Editing a nanobody against a bacterial virulence factor domain-containing protein

The target, a bacterial virulence factor domain-containing protein (possibly a single domain of it): MTSRQGRSRNRRSRSELVVIYWRDIPAQVTARFGEEKMAVTLHRRFQAAIDRAAMVAGKKTYDEYISEWRRTSRPCQGNVEEEARRAAARLEQEYPSDRVRAIASNGGFEESASEEGTS

The starting nanobody, numbered sequentially along its chain: QVQLQESGGGLVQAGGSLRLSCAASGSDFSNAFMGWYRQAPGKQREFVAISRRESIEYAGSVKGRFTISRDNAKNTVYLQMNSLEPEDTAVYYCNVHQYIDDYWGQGTQVTVSA

The predicted pose of the binder on its target:
């Protein structure tokens, strides 16, 4: 018997949470664990803001537009569906329409939220 | 699971027309880039056309002859190819680019005889 805990060094005991942004505007959350995957697309206001930001920033061609997508990832606990929905709901709450609109009007980059809150 | 299925290829005489279709499934692609590339034997894959909402781009060699369109309710992109020439002979691949993900179909053969 050659493999009892042969994969212990390569443990995947927790989910991974991925958030996809266009510049500073979030668009989609994906949670995955092994081959399980759950993707949640945020409210349509986020994609509308991304489109506006691209227009403001002059990103008109396919290559210019797609070059601004980026991903972030962190480990998370729980099953993929629960984690994806929970993270999506948190992002929806953290990015109210006024915040999203401001980011879009600045070409997709967010000024410090704390600085805007004091002015 | 994302899947792309091309159809509509075939053999046609020069000057003729074909309409390619690519049906995508496994996600909502209404905001994705959907388009077409082609590859002739012994050559590199080259861009043909791409669409996202109202934004459309064509390769110079097909502009005026090919028209890309899409039906978002069916997650389907079409390529209407008119005034076909023998140099349009290639395997045509459907491409869908969503966020950072890039998906490709298996291809459909288009052969234009002189």
């Amino acid at each position: 018997m050659t493999s009892r805990q042969g994969r212990s060094r390569n443990r995947r005991s927790r989910s991974e949470l991925v958030v996809i942004y266009w510049r500073d505007i979030p668009a989609q959350v994906t949670a995955r664990f092994g081959e399980e995957k759950m993707a949640v697309t945020l409210h349509r206001r986020f994609q509308a803001a991304i489109d506006r930001a691209a227009m403001v920033a002059g990103k008109k061609t396919y290559d210019e537009y797609i070059s601004e997508w980026r991903r972030t990832s962190r480990p998370c606990q729980g099953n993929v569906e629960e984690e994806a929905r929970r993270a999506a709901a948190r992002l929806e709450q953290e990015y109210p329409s006024d915040r999203v609109r401001a980011i879009a009007s600045n070409g997709g980059f967010e000024e410090s939220a704390s600085e805007e809150g004091t002015s | 699971q994302v899947q792309l299925q091309e159809s509509g290829g075939g053999l046609v005489q020069a000057g003729g027309s074909l309409r390619l279709s690519c049906a995508a499934s496994g996600s909502d692609f209404s905001n994705a880039f959907m388009g077409w590339y082609r590859q002739a034997p012994g050559k590199q894959r080259e861009f043909v056309a791409i669409s996202r909402r109202e934004s459309i781009e064509y390769a110079g060699s097909v502009k005026g002859r090919f028209t890309i369109s899409r039906d978002n309710a069916k997650n389907t992109v079409y390529l209407q190819m008119n005034s076909l020439e023998p140099e349009d002979t290639a395997v045509y691949y459907c491409n869908v680019h969503q966020y950072i993900d890039d998906y490709w179909g298996q291809g459909t053969q288009v052969t234009v005889s002189a």

All structures and binding effects described here are computed, and none has been measured.

Mutant 1. The starting design is the first reference. Two edits come together in its CDR2: I to Y at position 50 and E to M at position 57. I50 rests against the target's helical Y62, and E57 hydrogen-bonds to that tyrosine's backbone. The predicted effect is negative, and no reliable binding pose emerges. Crowding by the new ring or loss of the polar contact could be responsible, but the edits cannot be separated.

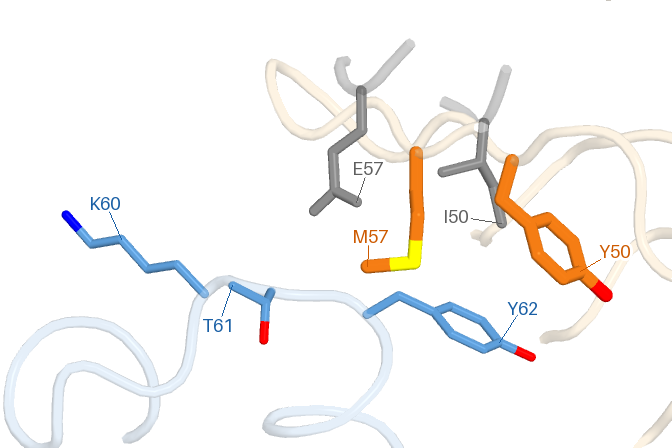
The edits I to Y at position 50 and E to M at position 57 near target K60, T61 and Y62, with old side chains gray, new ones orange and target residues blue. Dashes in these pictures mark polar contacts in a single prediction; only those that persist from model to model count as bonds in the text.

Mutant 2. The edit is R to Y at position 52, in CDR2, where the arginine forms a salt bridge with D51 on a target helix. Predicted affinity is lower, and the nanobody cannot be placed with confidence. Tyrosine is uncharged, so losing the ion pair is a likely cause.

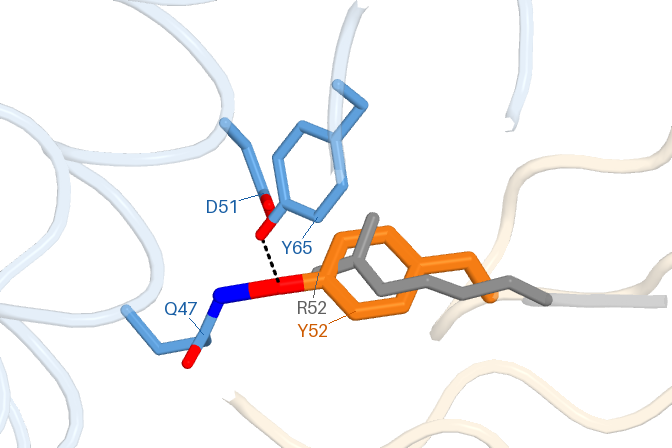
R to Y at position 52, with target Q47, D51 and Y65.

Mutant 3. In CDR3, the edit is Y to T at position 99. The tyrosine lies against the target's strand residues I20, A27, Q28 and W69. This mutant underperforms in silico, with no dependable pose. A short, branched threonine probably cannot reach across the surface that tyrosine covers.

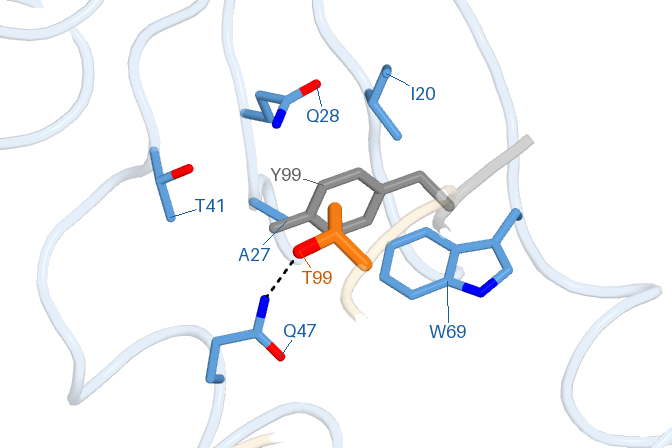
Y to T at position 99, with target I20, A27, Q28, T41, Q47 and W69.

Mutant 4. E to D at position 57 shortens the residue that hydrogen-bonds to the backbone of target Y62. The result is a predicted loss, and the binding pose becomes uncertain. Aspartate keeps the charge but is one methylene shorter, which suggests that reach matters. A backbone partner has little freedom to move toward a shorter side chain.

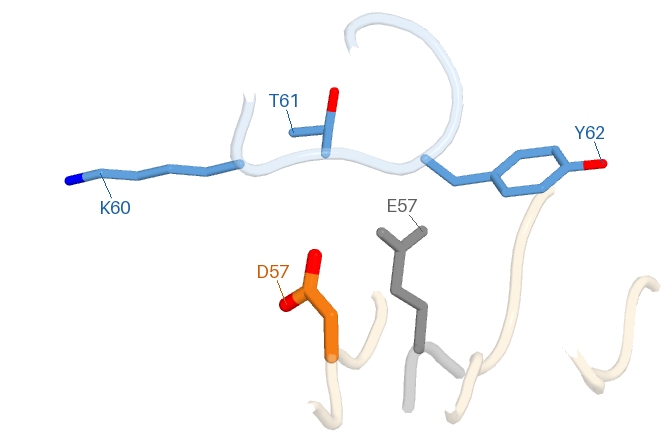
E to D at position 57, with target K60, T61 and Y62.

Mutant 5. R to G at position 52 removes the side chain that pairs with target D51. The modelled interaction gets weaker, and no convincing complex forms. Glycine offers the aspartate no charged partner, and its flexibility may also loosen CDR2.

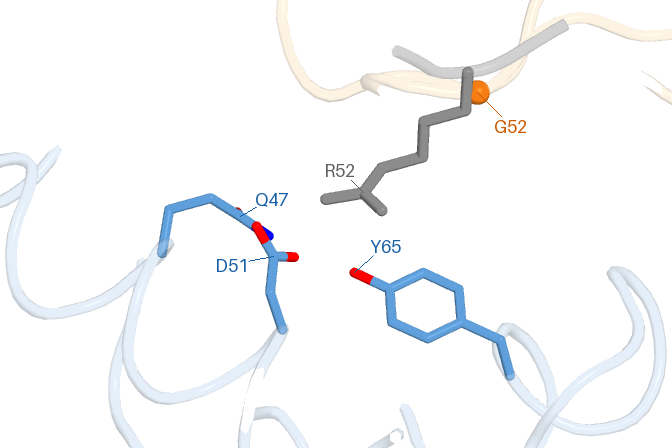
R to G at position 52, with target Q47, D51 and Y65.

Mutant 6. The edit is H to R at position 97, in CDR3. The histidine hydrogen-bonds to target Y62 and sits against both Y62 and I66. Predicted affinity is about the same, so the reference stays. Arginine keeps the packing without the hydrogen bond. That bond therefore seems dispensable, provided the side chain still fits against the helix.

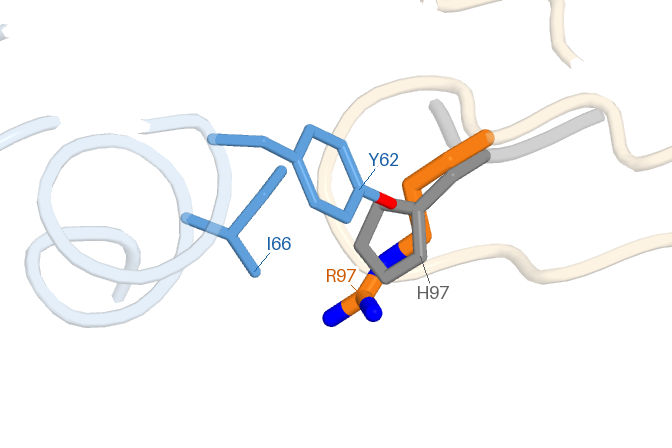
H to R at position 97, with target Y62 and I66.

Mutant 7. R to K at position 52 puts a different positive group in place of the arginine bridging to target D51. The predicted effect is negative, with no trustworthy pose. Charge alone appears insufficient. Arginine reaches farther than lysine, and its flat guanidinium group can engage both oxygens of a carboxylate, which may be what this site needs.

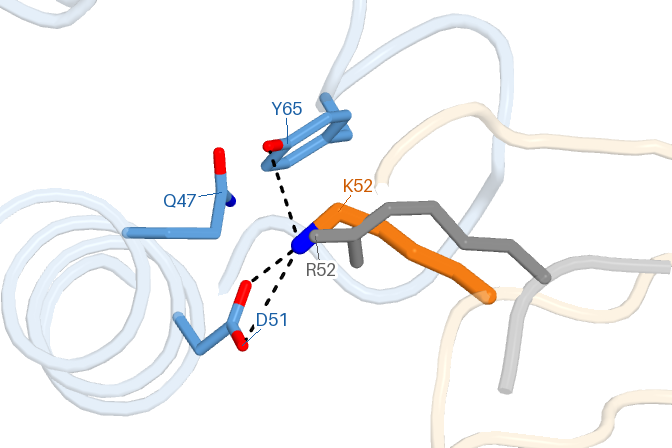
R to K at position 52, with target Q47, D51 and Y65.

Mutant 8. In CDR1, the edit is F to L at position 33, whose ring nestles against Y62, Y65 and I66 on a target helix. A predicted loss follows, and the pose is unresolved. Leucine is still hydrophobic, so the broad, flat shape of phenylalanine probably matters on this tyrosine-rich surface.

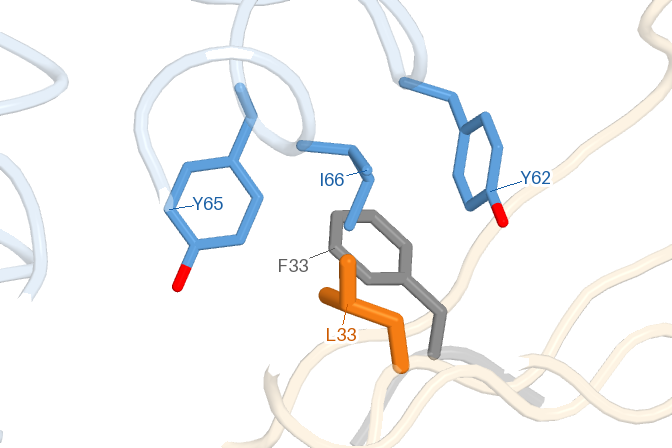
F to L at position 33, with target Y62, Y65 and I66.

Mutant 9. Y to H at position 99 puts a smaller ring in place of the tyrosine covering target I20, A27, Q28 and W69. Predicted affinity is lower, and no pose can be relied on. Having a ring is apparently not enough, and histidine may be too short and polar to cover this patch.

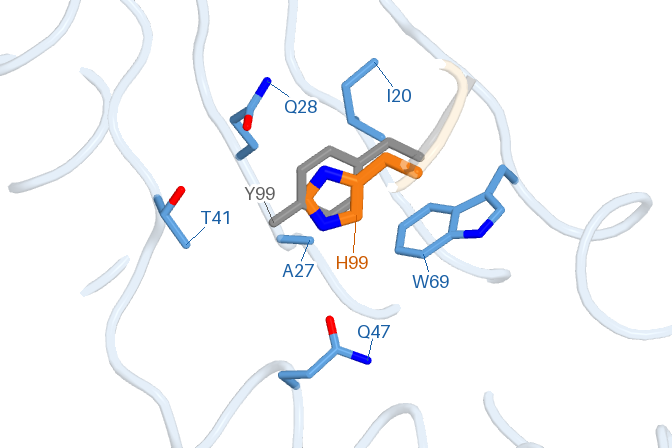
Y to H at position 99, with target I20, A27, Q28, T41, Q47 and W69.

Mutant 10. The edit is R to M at position 52, again replacing a partner of target D51. The mutant underperforms in silico and lacks a well-defined pose. Methionine mimics arginine's flexible stem but has no charged tip. Together with the tyrosine, glycine and lysine results, this points to a need for the guanidinium group itself.

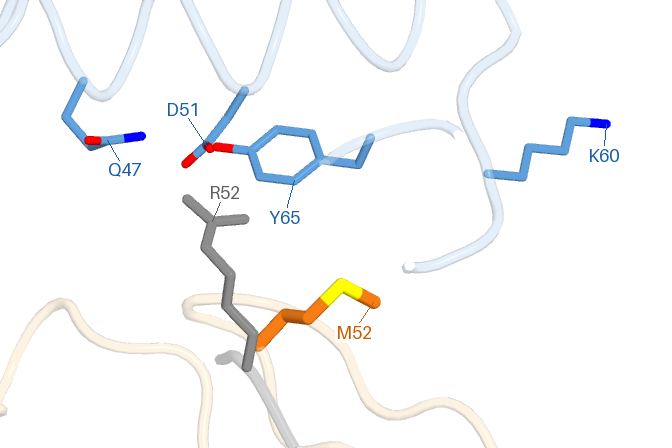
R to M at position 52, with target Q47, D51, K60 and Y65.

Mutant 11. Y to E at position 99 introduces an acid where tyrosine meets target I20, A27, Q28 and W69. The modelled interaction gets weaker, leaving the placement in doubt. Glutamate offers less packing surface, and its carboxylate would probably be costly to bury beside isoleucine and tryptophan.

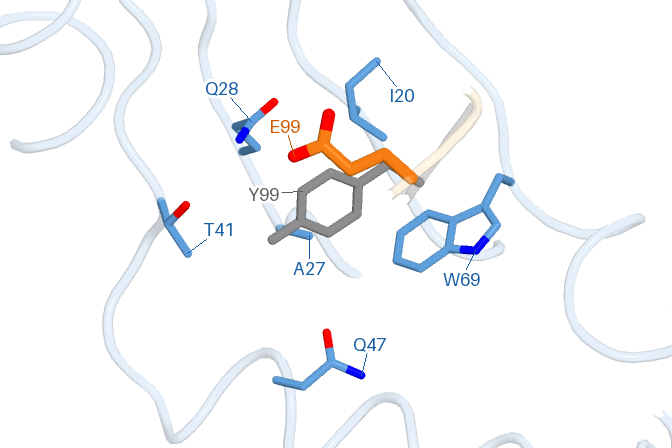
Y to E at position 99, with the mutant laid onto the reference pose beside target I20, A27, Q28, T41, Q47 and W69.

Mutant 12. The edit is I to P at position 100, a CDR3 residue touching the target's strands at I20, W69 and R71. The predicted effect is negative, and no credible pose results. Proline has less reach and restricts the backbone, so it may both lose packing and distort the loop carrying Y99.

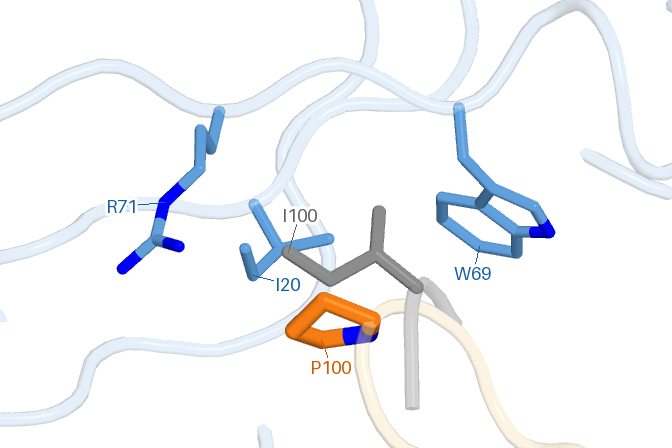
I to P at position 100, with the mutant laid onto the reference pose beside target I20, W69 and R71.

Mutant 13. F to R at position 33 swaps the ring against target Y62, Y65 and I66 for a long, charged side chain. Predicted affinity is lower, with no settled pose. Since leucine also fares poorly, neither hydrophobicity nor size alone seems to replace the aromatic ring.

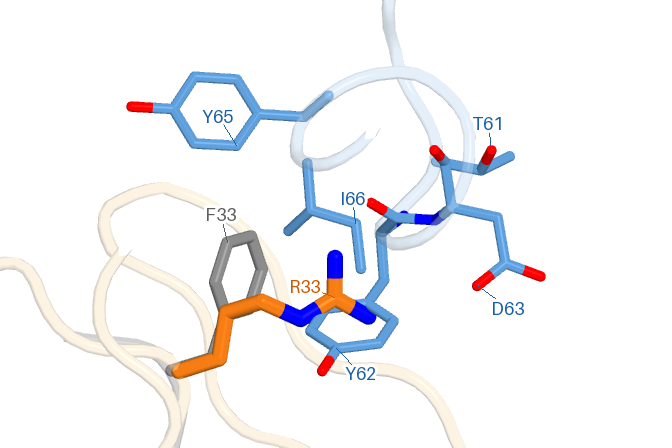
F to R at position 33, with the mutant laid onto the reference pose beside target T61, Y62, D63, Y65 and I66.

Mutant 14. At the base of CDR3, the edit is N to M at position 95, where asparagine only grazes target Y62. This mutant outperforms the reference in silico and replaces it. Methionine settles against Y62, and the pose shifts. The nanobody's F33 now touches target T61 and its S55 hydrogen-bonds to the backbone of target K60, while its Y99 loses contact with target Q28. A longer, nonpolar side chain plausibly suits the tyrosine ring, although the repositioning may contribute too.

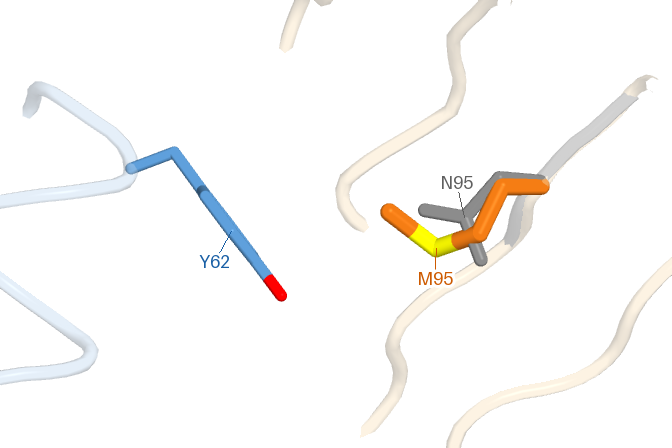
N to M at position 95 beside target Y62, with the old nanobody laid onto the new pose.

Mutant 15. With M95 in place, the edit is S to N at position 55, in CDR2. The serine touches K60 in a target loop and hydrogen-bonds to its backbone. There is a predicted gain, and this mutant becomes the reference. Asparagine makes the same contacts as serine, so they do not explain the improvement.

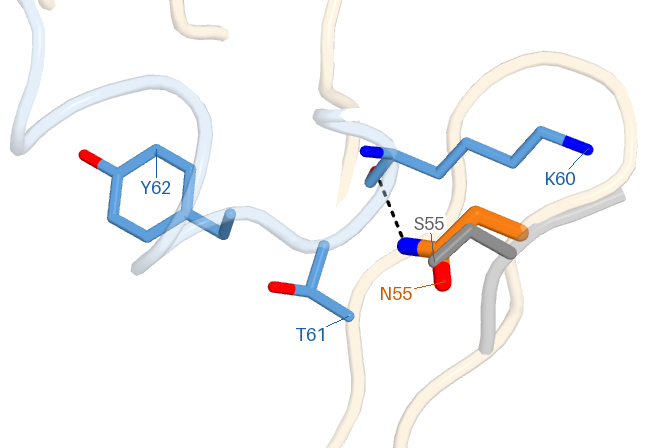
S to N at position 55, with target K60, T61 and Y62.

Mutant 16. Two edits are combined: N to I at position 55 and I to L at position 100. In the current reference, N55 touches target K60 and hydrogen-bonds to its backbone, while I100 contacts target Q28 and W69. The modelled interaction gets much stronger, and both edits are carried forward. I55 gives up the hydrogen bond but lies against K60, T61 and Y65, while L100 lines up along W69, R70 and R71. As the pose shifts, the nanobody's N31 meets target Q47, F33 regains target I66, and R53 forms a salt bridge with target D51. In exchange, F33 leaves target T61, M95 leaves target Y62, and Y99 loses a hydrogen bond to the backbone of target A27. Better nonpolar packing is a reasonable explanation, since even lysine and arginine have hydrocarbon stems to rest against, but neither edit can be credited alone.

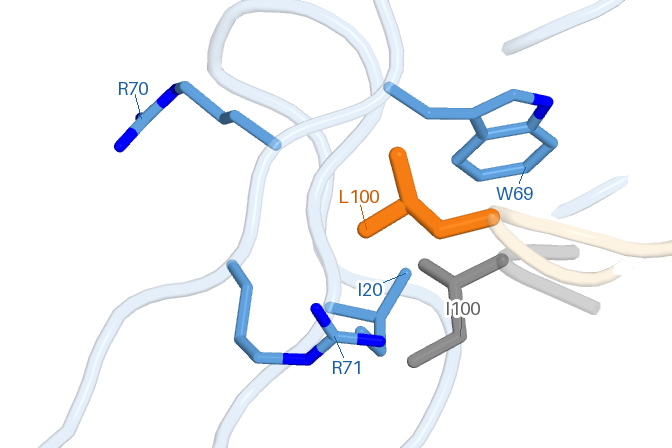
I to L at position 100 beside target I20, W69, R70 and R71, with the old nanobody laid onto the new pose.

Mutant 17. The edits are R to N at position 52 and H to W at position 97. R52 pairs with target D51, and H97 now simply rests against target Y62 and I66. The outcome is a large predicted loss. N52 makes no salt bridge and only brushes target Y65, while W97 keeps I66 but trades Y62 for W69. Losing the arginine fits the earlier results at position 52, though tryptophan's bulk may share the blame.

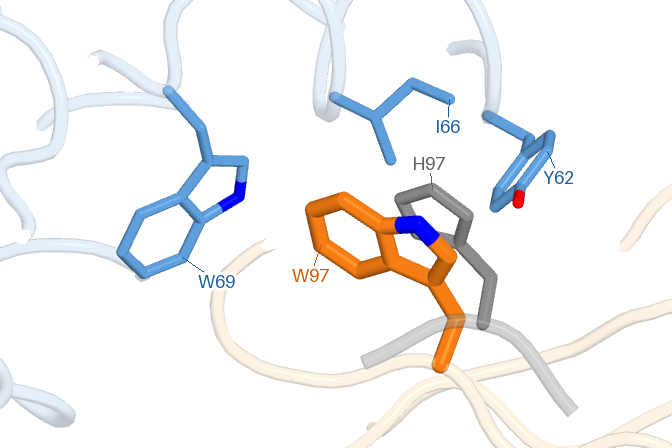
H to W at position 97, with target Y62, I66 and W69.

Mutant 18. The edit is Y to R at position 99, where tyrosine now contacts target I20, Q28 and W69. The predicted effect is neutral, and the reference is kept. Arginine preserves those contacts and adds a hydrogen bond to Q28, while the neighboring L100 picks up target I20. Its length and flat tip may cover the patch in a way that threonine, histidine and glutamate cannot. Those were tried in the starting design, however, so the improved reference may also be more forgiving.

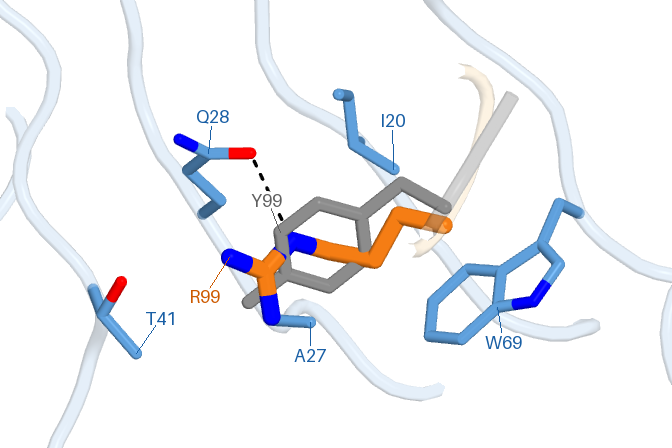
Y to R at position 99, with target I20, A27, Q28, T41 and W69.

Mutant 19. The edits are I to P at position 50 and D to L at position 101. I50 lies against target Y62, and D101, in CDR3, has only marginal contact with target R71. Predicted affinity is much lower, and no reliable pose remains. Proline could disturb the start of CDR2, and leucine removes a negative charge near an arginine, but their contributions cannot be told apart.

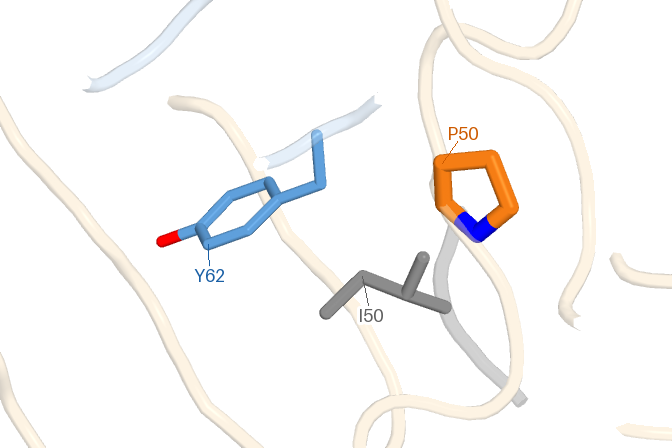
I to P at position 50, with target Y62.

The best design overall is mutant 16, which far outperforms the starting nanobody in silico and has a confidently predicted interface. It differs from the start by S to I at position 55, N to M at position 95 and I to L at position 100.

Its sequence is: QVQLQESGGGLVQAGGSLRLSCAASGSDFSNAFMGWYRQAPGKQREFVAISRREIIEYAGSVKGRFTISRDNAKNTVYLQMNSLEPEDTAVYYCMVHQYLDDYWGQGTQVTVSA

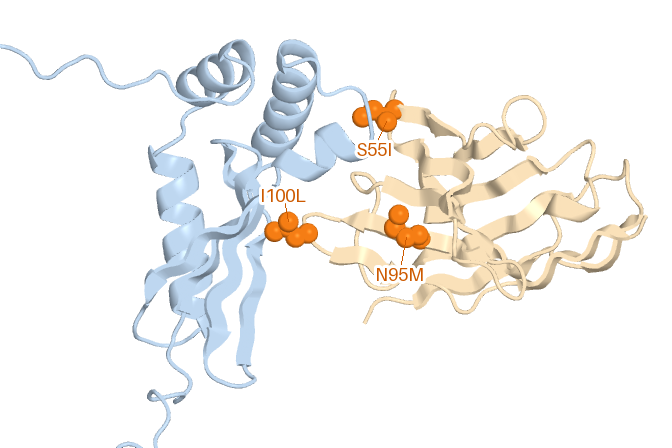
The whole final complex, with the target pale blue, the nanobody pale orange and the side chains that differ from the start as orange spheres.

The predictions favor a binder that engages three parts of this target. At the helical patch of Y62, Y65 and I66, they favor an aromatic ring at binder position 33, supported by I50 and by histidine or arginine at 97. Glutamate at 57 seems to have the reach needed for the backbone of target Y62. Methionine is preferred to asparagine at 95, although its direct contact does not survive in the final pose. At the target's acidic D51, the predictions favor arginine at binder position 52, joined by R53, which was never varied. On the strand surface around target I20, Q28 and W69, they favor a long side chain with a flat end at 99, either tyrosine or arginine. As a pair, the nonpolar I55 and L100 extend the packing to the target's K60 and T61 on one side and R70 and R71 on the other.

The predictions argue against replacing R52, even with lysine, and against shortening E57. They also disfavor leucine or arginine at 33, short or acidic residues at 99, and proline at 100. Tyrosine or proline at 50, methionine at 57, tryptophan at 97 and leucine at 101 appear only in paired edits with predicted losses, so each calls for caution although its own effect is unknown.